A binder to this site had to cover aromatic side chains while accommodating the charged and polar groups among them. Burying a ring is generally favorable, but taking water away from a polar group carries a cost unless a new partner is supplied. The target was an Activator of Hsp90 ATPase homologue 1/2-like C-terminal domain-containing protein.

Target sequence: MTAELDPARILKFDRLVRAPIDLVFEMFSDARHLDAWWGPDGFQNETHEMDFSVGGLWRYTMHGPDGKDWPNWIRYREITPPSRISYEHGGEMGEPAHFDGIITFGTEGDQTRVTMILIFPTQEARDATFKFGAIEGGKQTLARLDAYVSAIHSSS

Starting minibinder, 66 residues: SLLTDEQFKRLAKKLGSAAMIYFRFFMRQVSEVKEDKDGNLYFYNEDGKVIFKVNLDSDSDPKFFD

Backbone model:
């Protein structure tokens, strides 16, 4: 929690998503959904295993638009439906996490404010990630969530 | 590709793989990459201005330019 309070080591982005909170939260709980929307434009996921529970692992490969593959793992630290998920996010299994993540969900009318907070081990790691465009990448990710879940919501 | 596979891998090792996922957004601004005799990679925009410099053979910090 102290790392969350250090602005030099965090990146934060949010979006008002066109679906109710329980449905939006569900989009984070199942690899079939995550493989469809998670990540910046042009990236596609291939989930290898997923256990959506505290201490559980989501291990996947992110396929880049140029054919480069990015191994990823997420280990869940907190899952409080429908309002909060926290996790560690790393690349190669067996290596330390690159950063911690927190996702919060808040109802605003009939829509959901989704906020993502990335917490880096150092200011240097945060600054490099920021300068490479992580805010734009994060905004694209939340826009893909919005498009995906709103299509489900309007067809139900 | 503006970077060889080896250059890309070494850059990822220096900067960390999380930063490299987002590196692709940065590369949309880059028209050319040149290496000098001292191992410095210079990243140029379409106006010919250097916007990023990194040395893959040293521990010096990477540098962004406005």
């Amino acid at each position: 929690m102290t790392a969350e309070l250090d602005p030099a080591r965090i990146l934060k982005f949010d979006r008002l998503v066109r679906a109710p909170i329980d449905l939006v939260f569900e989009m984070f709980s199942d690899a079939r959904h995550l493989d469809a929307w998670w990540g910046p434009d042009g990236f596609q996921n291939e989930t290898h295993e997923m256990d959506f529970s505290v201490g559980g692992l989501w291990r996947y490969t992110m396929h880049g638009p140029d054919g480069k593959d990015w191994p990823n793992w997420i280990r869940y630290r907190e899952i409080t439906p429908p309002s909060r998920i926290s996790y560690e996010h790393g690349g190669e299994m067996g290596e330390p996490a690159h950063f911690d993540g927190i996702i919060t969900f808040g109802t605003e009318g009939d829509q959901t404010r989704v906020t993502m907070i990335l917490i880096f081990p150092t200011q240097e790691a945060r600054d490099a990630t920021f300068k490479f465009g992580a805010i734009e990448g994060g905004k694209q990710t939340l826009a893909r969530l919005d498009a995906y879940v709103s299509a489900i919501h309007s067809s139900s | 590709s503006l970077l060889t596979d080896e250059q890309f891998k070494r850059l990822a090792k220096k900067l960390g793989s999380a930063a490299m996922i987002y590196f692709r957004f940065f590369m949309r601004q880059v028209s050319e990459v040149k290496e000098d005799k001292d191992g410095n990679l210079y990243f140029y925009n379409e106006d010919g201005k250097v916007i990023f410099k990194v040395n893959l053979d040293s521990d010096s910090d990477p540098k962004f330019f406005d």

All effects on binding were inferred from computed structures of the complex and assessments of their interfaces, not from measurements.

The binder's second helix supplied most of the starting interface, joined by the first helix and the third and fourth strands. Many of its side chains gathered around two target residues, Trp70 on a strand and Phe132 on a helix. Each mutant was made from the running best, initially the starting design.

## Mutant 1: F25M

Relative to the running best, F25M was predicted to bind about the same. In the binder's second helix, Phe25 had rested against the target's Pro40, Gly137 and Gln140. Methionine kept Gly137 and exchanged the others for Glu136, while binder Arg24 gained contact with target Lys68. Gains and losses may have balanced, and phenylalanine was retained.

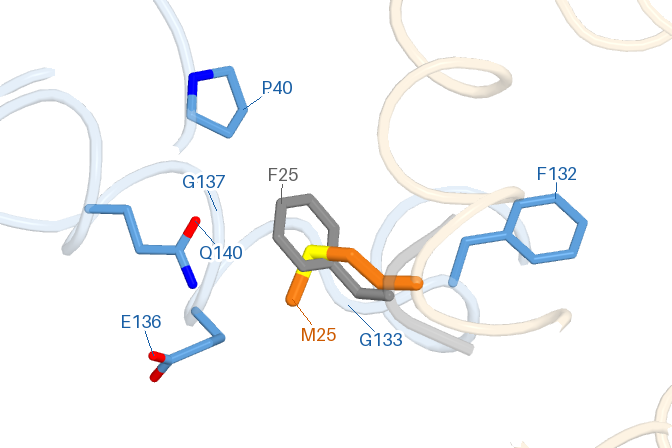
F25M near the target's Pro40, Glu136, Gly137 and Gln140, with the old side chain gray, the new one orange and target residues blue. These views use one predicted model apiece and draw its polar contacts as dashes; the discussion ignores those that don't recur across predictions.

## Mutant 2: R24Y

Introducing R24Y into the binder increased its predicted affinity for the target. Arg24, in the second helix, had touched only the target's Phe43, whereas tyrosine also met Asp66, Lys68 and Trp70. A broad ring with a polar tip plausibly suited this mixture of aromatic and charged neighbors better than a flexible cation did. The replacement was carried forward.

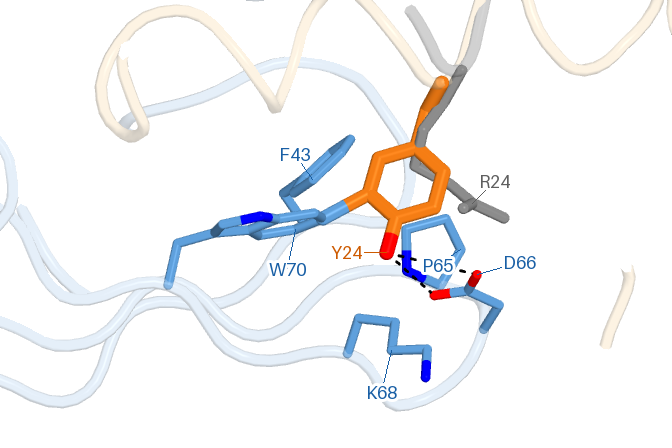
R24Y among the target's Phe43, Pro65, Asp66, Lys68 and Trp70.

## Mutant 3: A19I

The modelled interaction with the target benefited greatly from A19I. Alanine at this second-helix position had only grazed the target's His98, Phe99 and Thr129. Isoleucine settled against His98, Phe99 and Phe132, suggesting that its larger hydrocarbon side chain filled vacant space among the rings. This mutant became the running best.

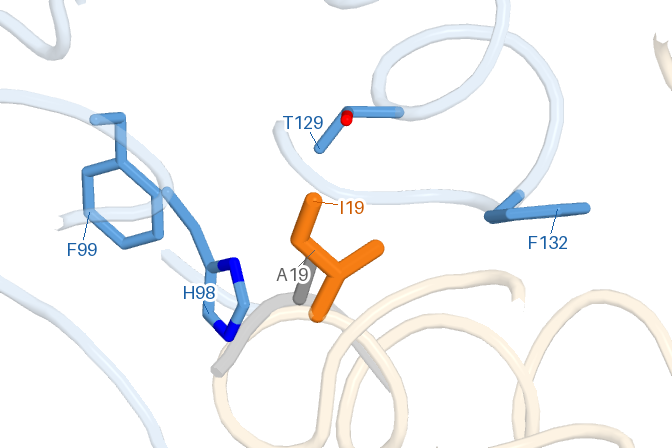
A19I with the target's His98, Phe99, Thr129 and Phe132.

## Mutant 4: F52V

Compared with the running best, F52V was expected to bind worse. Phe52, on the binder's third strand, had leaned against target Phe132, but valine found no lasting partner. Contacts also disappeared between binder Ala12 and target Trp70, and between binder Ile19 and target Phe132. The penalty may have reflected this wider loosening, and the replacement was dropped.

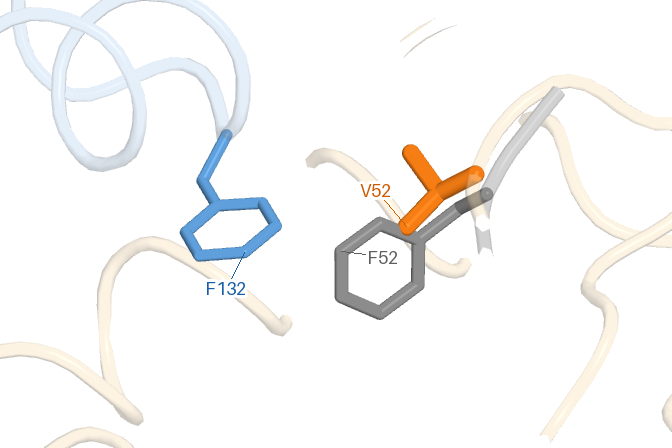
F52V and the target's Phe132.

## Mutant 5: G16S

Introducing G16S sharply decreased the binder's computed affinity. Gly16, in the loop preceding the second helix, had scarcely reached target His98. Serine lay against that residue and hydrogen-bonded to it, and binder Ile21 gained contact with target Trp70. These additions did not explain the loss. The loop may have needed a backbone conformation more accessible to glycine, which was kept.

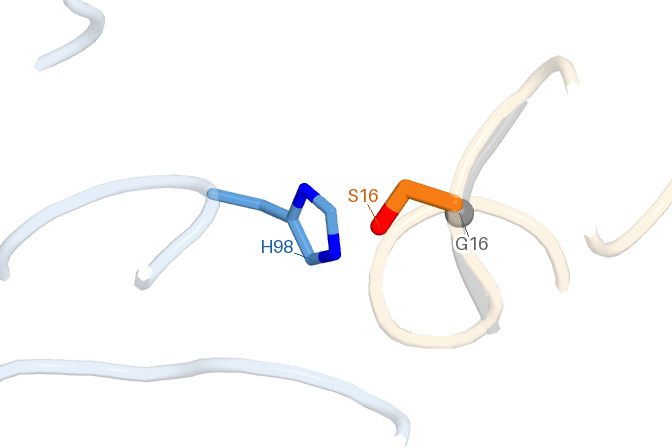
G16S beside the target's His98.

## Mutant 6: F52H

The predicted interaction between the target and the F52H mutant suffered badly. Histidine preserved the third strand's contact with target Phe132, which binder Tyr22 now also touched, but binder Tyr24 parted from target Trp70. That separation, or the cost of placing a polar ring against a nonpolar one, could have contributed. The running best was unchanged.

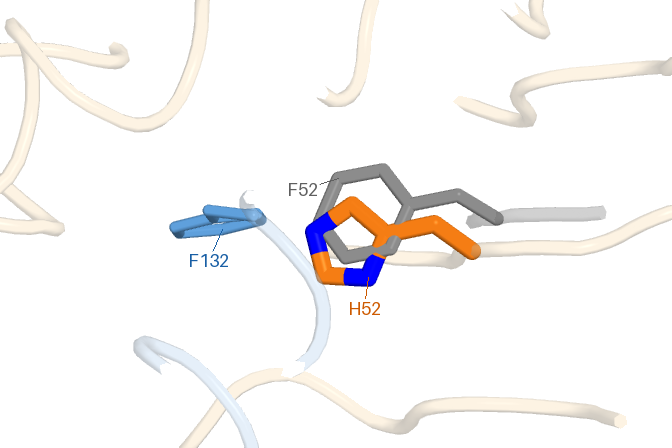
F52H next to the target's Phe132.

## Mutant 7: F64R

Relative to the running best, F64R was predicted to bind far worse. Phe64, on the binder's fourth strand, had covered Ala128, Lys131 and Phe132 along a target helix, whereas arginine made no stable contact. A positive charge was presumably a poor match for a largely nonpolar patch bordered by lysine. The mutant was set aside.

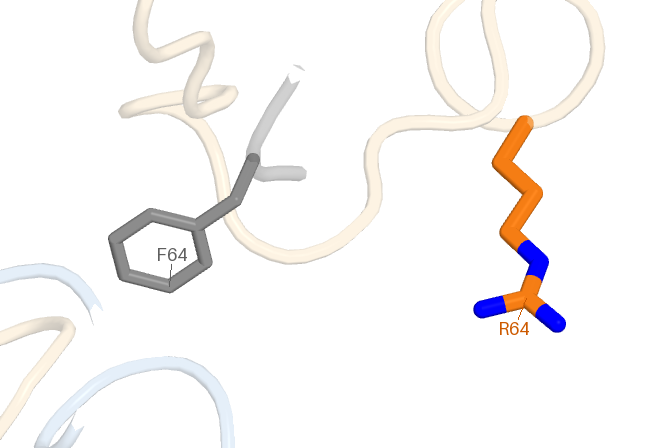
F64R, with the old binder laid onto the new pose and no target residue close enough to be drawn.

## Mutant 8: M20Y

Placing M20Y in the binder greatly reduced its expected affinity. Both side chains reached target Trp70 from the second helix, and binder Tyr22 gained contact with target Phe132. However, binder Tyr24 lost its hydrogen bonds to the target's Asp66 and Trp70, along with its packing against the latter. The rigid new ring may have displaced Tyr24, one helical turn away. Methionine stayed.

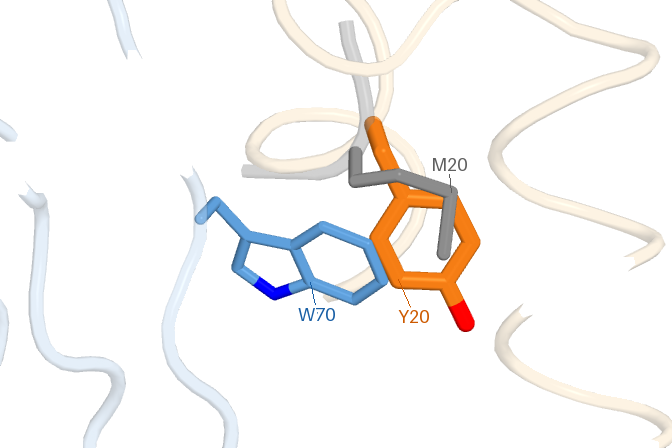
M20Y alongside the target's Trp70.

## Mutant 9: I21P

With I21P, the computed interaction with the target benefited. Binder Ile21 had contacted the target's Pro40, Phe43 and Met62, and proline retained the last two, so contacts alone did not account for the gain. Proline usually disrupts helices but is better tolerated near their beginnings, and here it may have favored a useful local shape early in the second helix. It joined R24Y and A19I in the running best.

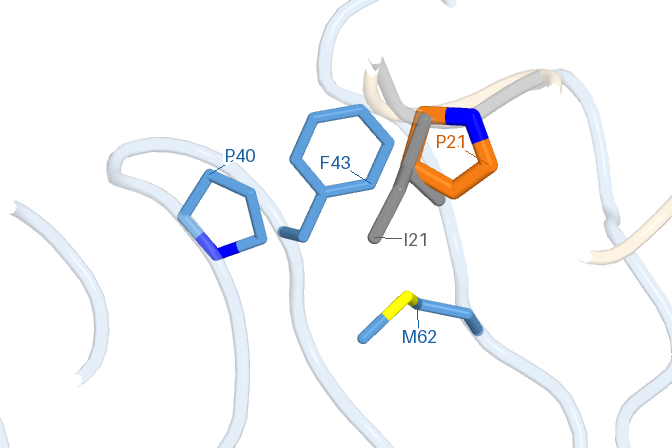
I21P with the target's Pro40, Phe43 and Met62.

## Mutant 10: L15W

Against the running best, L15W was predicted to bind worse. Leu15, in the binder's first helix, had adjoined target Phe132, and tryptophan kept this contact while extending to Ala128. The longer reach left the decline unexplained, although the bulky indole may have fitted awkwardly among the other binder side chains gathered there. Leucine was retained.

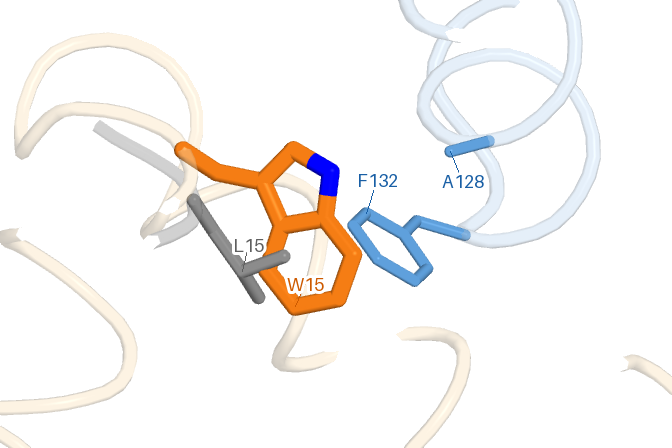
L15W near the target's Ala128 and Phe132.

## Mutant 11: F52A

Introducing F52A left predicted affinity essentially unchanged. Alanine gave up the third strand's contact with target Phe132, and binder Ile19 lost target His98. Binder Asp61 meanwhile came against target Glu124, bringing like charges together. The ring at position 52 thus seemed dispensable, at least with I21P present. Why alanine was tolerated when valine had not been remained unclear, since their backgrounds differed. The replacement was not adopted.

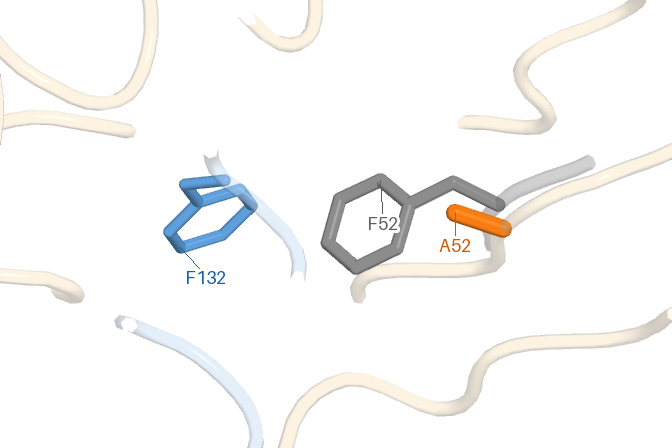
F52A and the target's Phe132.

## Mutant 12: F64Y

The modelled interaction between the target and the F64Y mutant suffered severely. On the fourth strand, tyrosine kept target Lys131 but lost Ala128 and Phe132. The binder's Ala18 and Ile19 also separated from the target's Gly90 and His98, respectively. The added hydroxyl may have been hard to accommodate without shifting the binder, and phenylalanine remained.

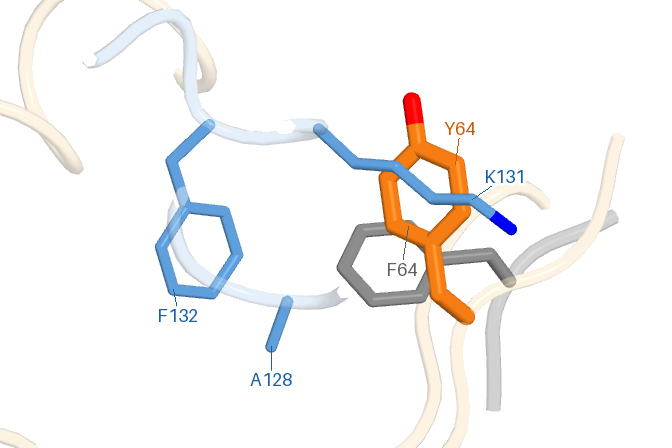
F64Y beside the target's Ala128, Lys131 and Phe132.

## Mutant 13: S17L

Relative to the running best, S17L was expected to bind more weakly. At the start of the binder's second helix, Ser17 had touched target Pro71 and hydrogen-bonded to its backbone. Leucine spread across the target's Trp70, Pro71, Gly91 and Glu92, and its backbone hydrogen-bonded to His98. Binder Ala18 gained target His89, while binder Ile19 lost target His98. The broader contact apparently failed to repay the loss of serine's hydrogen bond and the nearby rearrangement, so serine stayed.

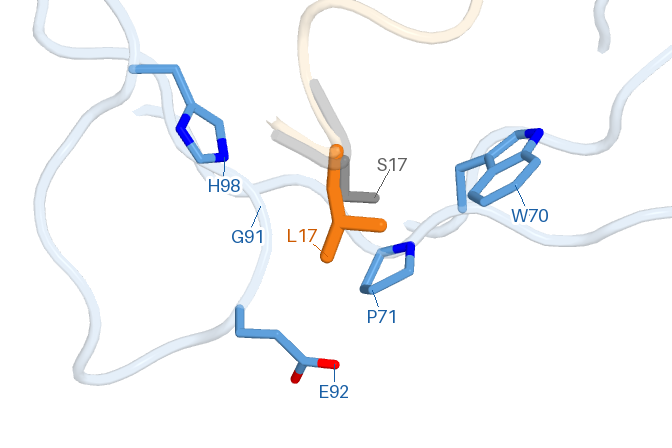
S17L among the target's Trp70, Pro71, Gly91, Glu92 and His98.

## Mutant 14: F64Q

Introducing F64Q greatly decreased the binder's computed affinity. Glutamine reached the same target residues from the fourth strand as phenylalanine had: Ala128, Lys131 and Phe132. Taken with the arginine and tyrosine results, this suggested that the patch needed a nonpolar partner and that proximity alone was insufficient. The mutant was discarded.

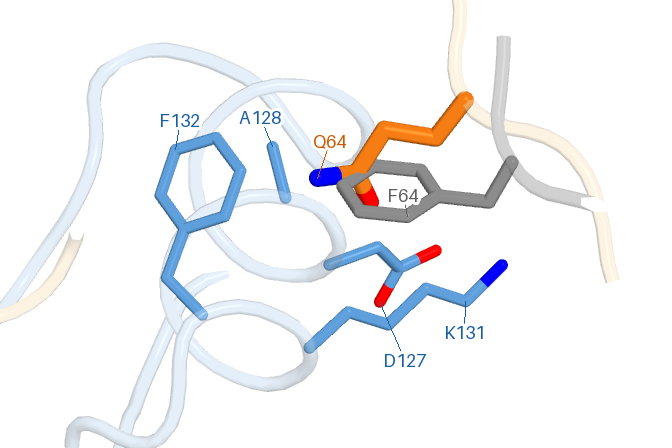
F64Q with the target's Asp127, Ala128, Lys131 and Phe132.

## Mutant 15: F26G

With F26G, the predicted interaction suffered heavily. Phe26, in the binder's second helix, had both rested on target Phe132 and shared a backbone-to-backbone hydrogen bond with it. The mutant could not be placed reliably on the target, so its contacts were uncertain. Glycine removed the ring and may also have destabilized the helix that positioned the hydrogen bond. Phenylalanine was kept.

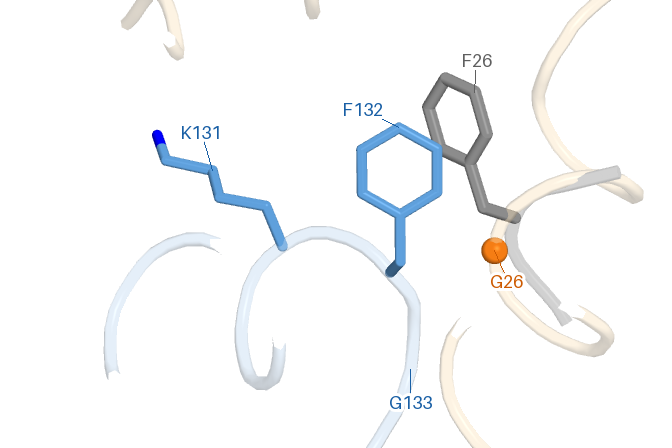
F26G with the target's Lys131, Phe132 and Gly133.

## Mutant 16: F8W

Relative to the running best, F8W was predicted to bind better. Both rings extended from the binder's first helix to the target's Lys68 and Trp70. With the partners unchanged, the larger indole may simply have covered the lysine's hydrocarbon chain and the neighboring ring more fully. The replacement was carried forward.

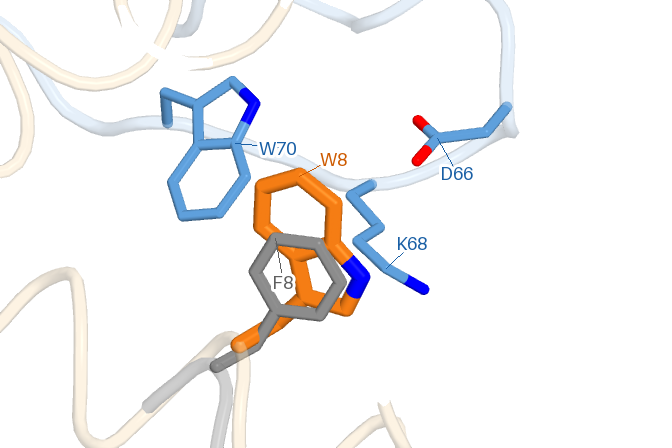
F8W near the target's Asp66, Lys68 and Trp70.

## What the target asked of a binder

The best design overall combined F8W, A19I, I21P and R24Y. It was predicted to bind far better than the starting design, through a confidently modelled interface.

Final sequence: SLLTDEQWKRLAKKLGSAIMPYFYFFMRQVSEVKEDKDGNLYFYNEDGKVIFKVNLDSDSDPKFFD

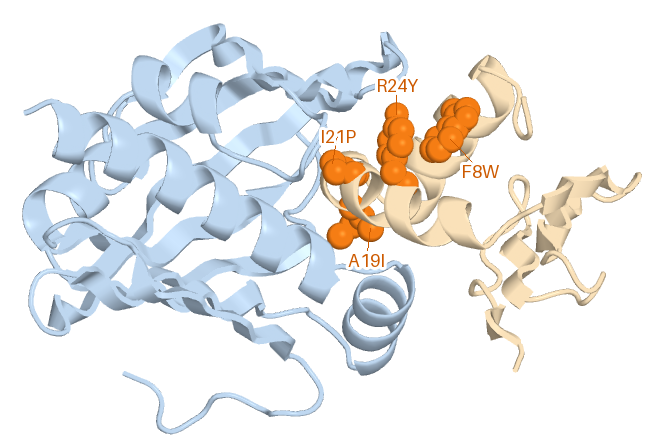
The whole final complex, with the target pale blue, the binder pale orange and side chains that differ from the start as orange spheres.

The predictions favored close packing around both of the target's aromatic centers. Around target Trp70, they preferred a large ring at binder position 8, flexible methionine over tyrosine at 20, and tyrosine at 24, which combined packing with hydrogen bonds to the target's Asp66 and Trp70. Binder Asp5 formed a salt bridge with target Lys68 nearby, although its contribution was not tested.

Around target Phe132, they favored a branched nonpolar side chain at binder position 19 and phenylalanine at 26 and 64. Position 52 tolerated alanine but fared poorly with valine or histidine, while position 25, facing a neighboring patch, accepted methionine. Near the start of the binder's second helix, the preferred residues were Gly16, a hydrogen-bonding Ser17 and Pro21.

The predictions argued against polar groups at position 64, removal of the side chain at 26, serine in place of the loop glycine, and the bulkier residues tried at 15, 17 and 20. Several disfavored mutants gained contacts, suggesting that chemical match and the preservation of neighboring interactions mattered more than reach alone.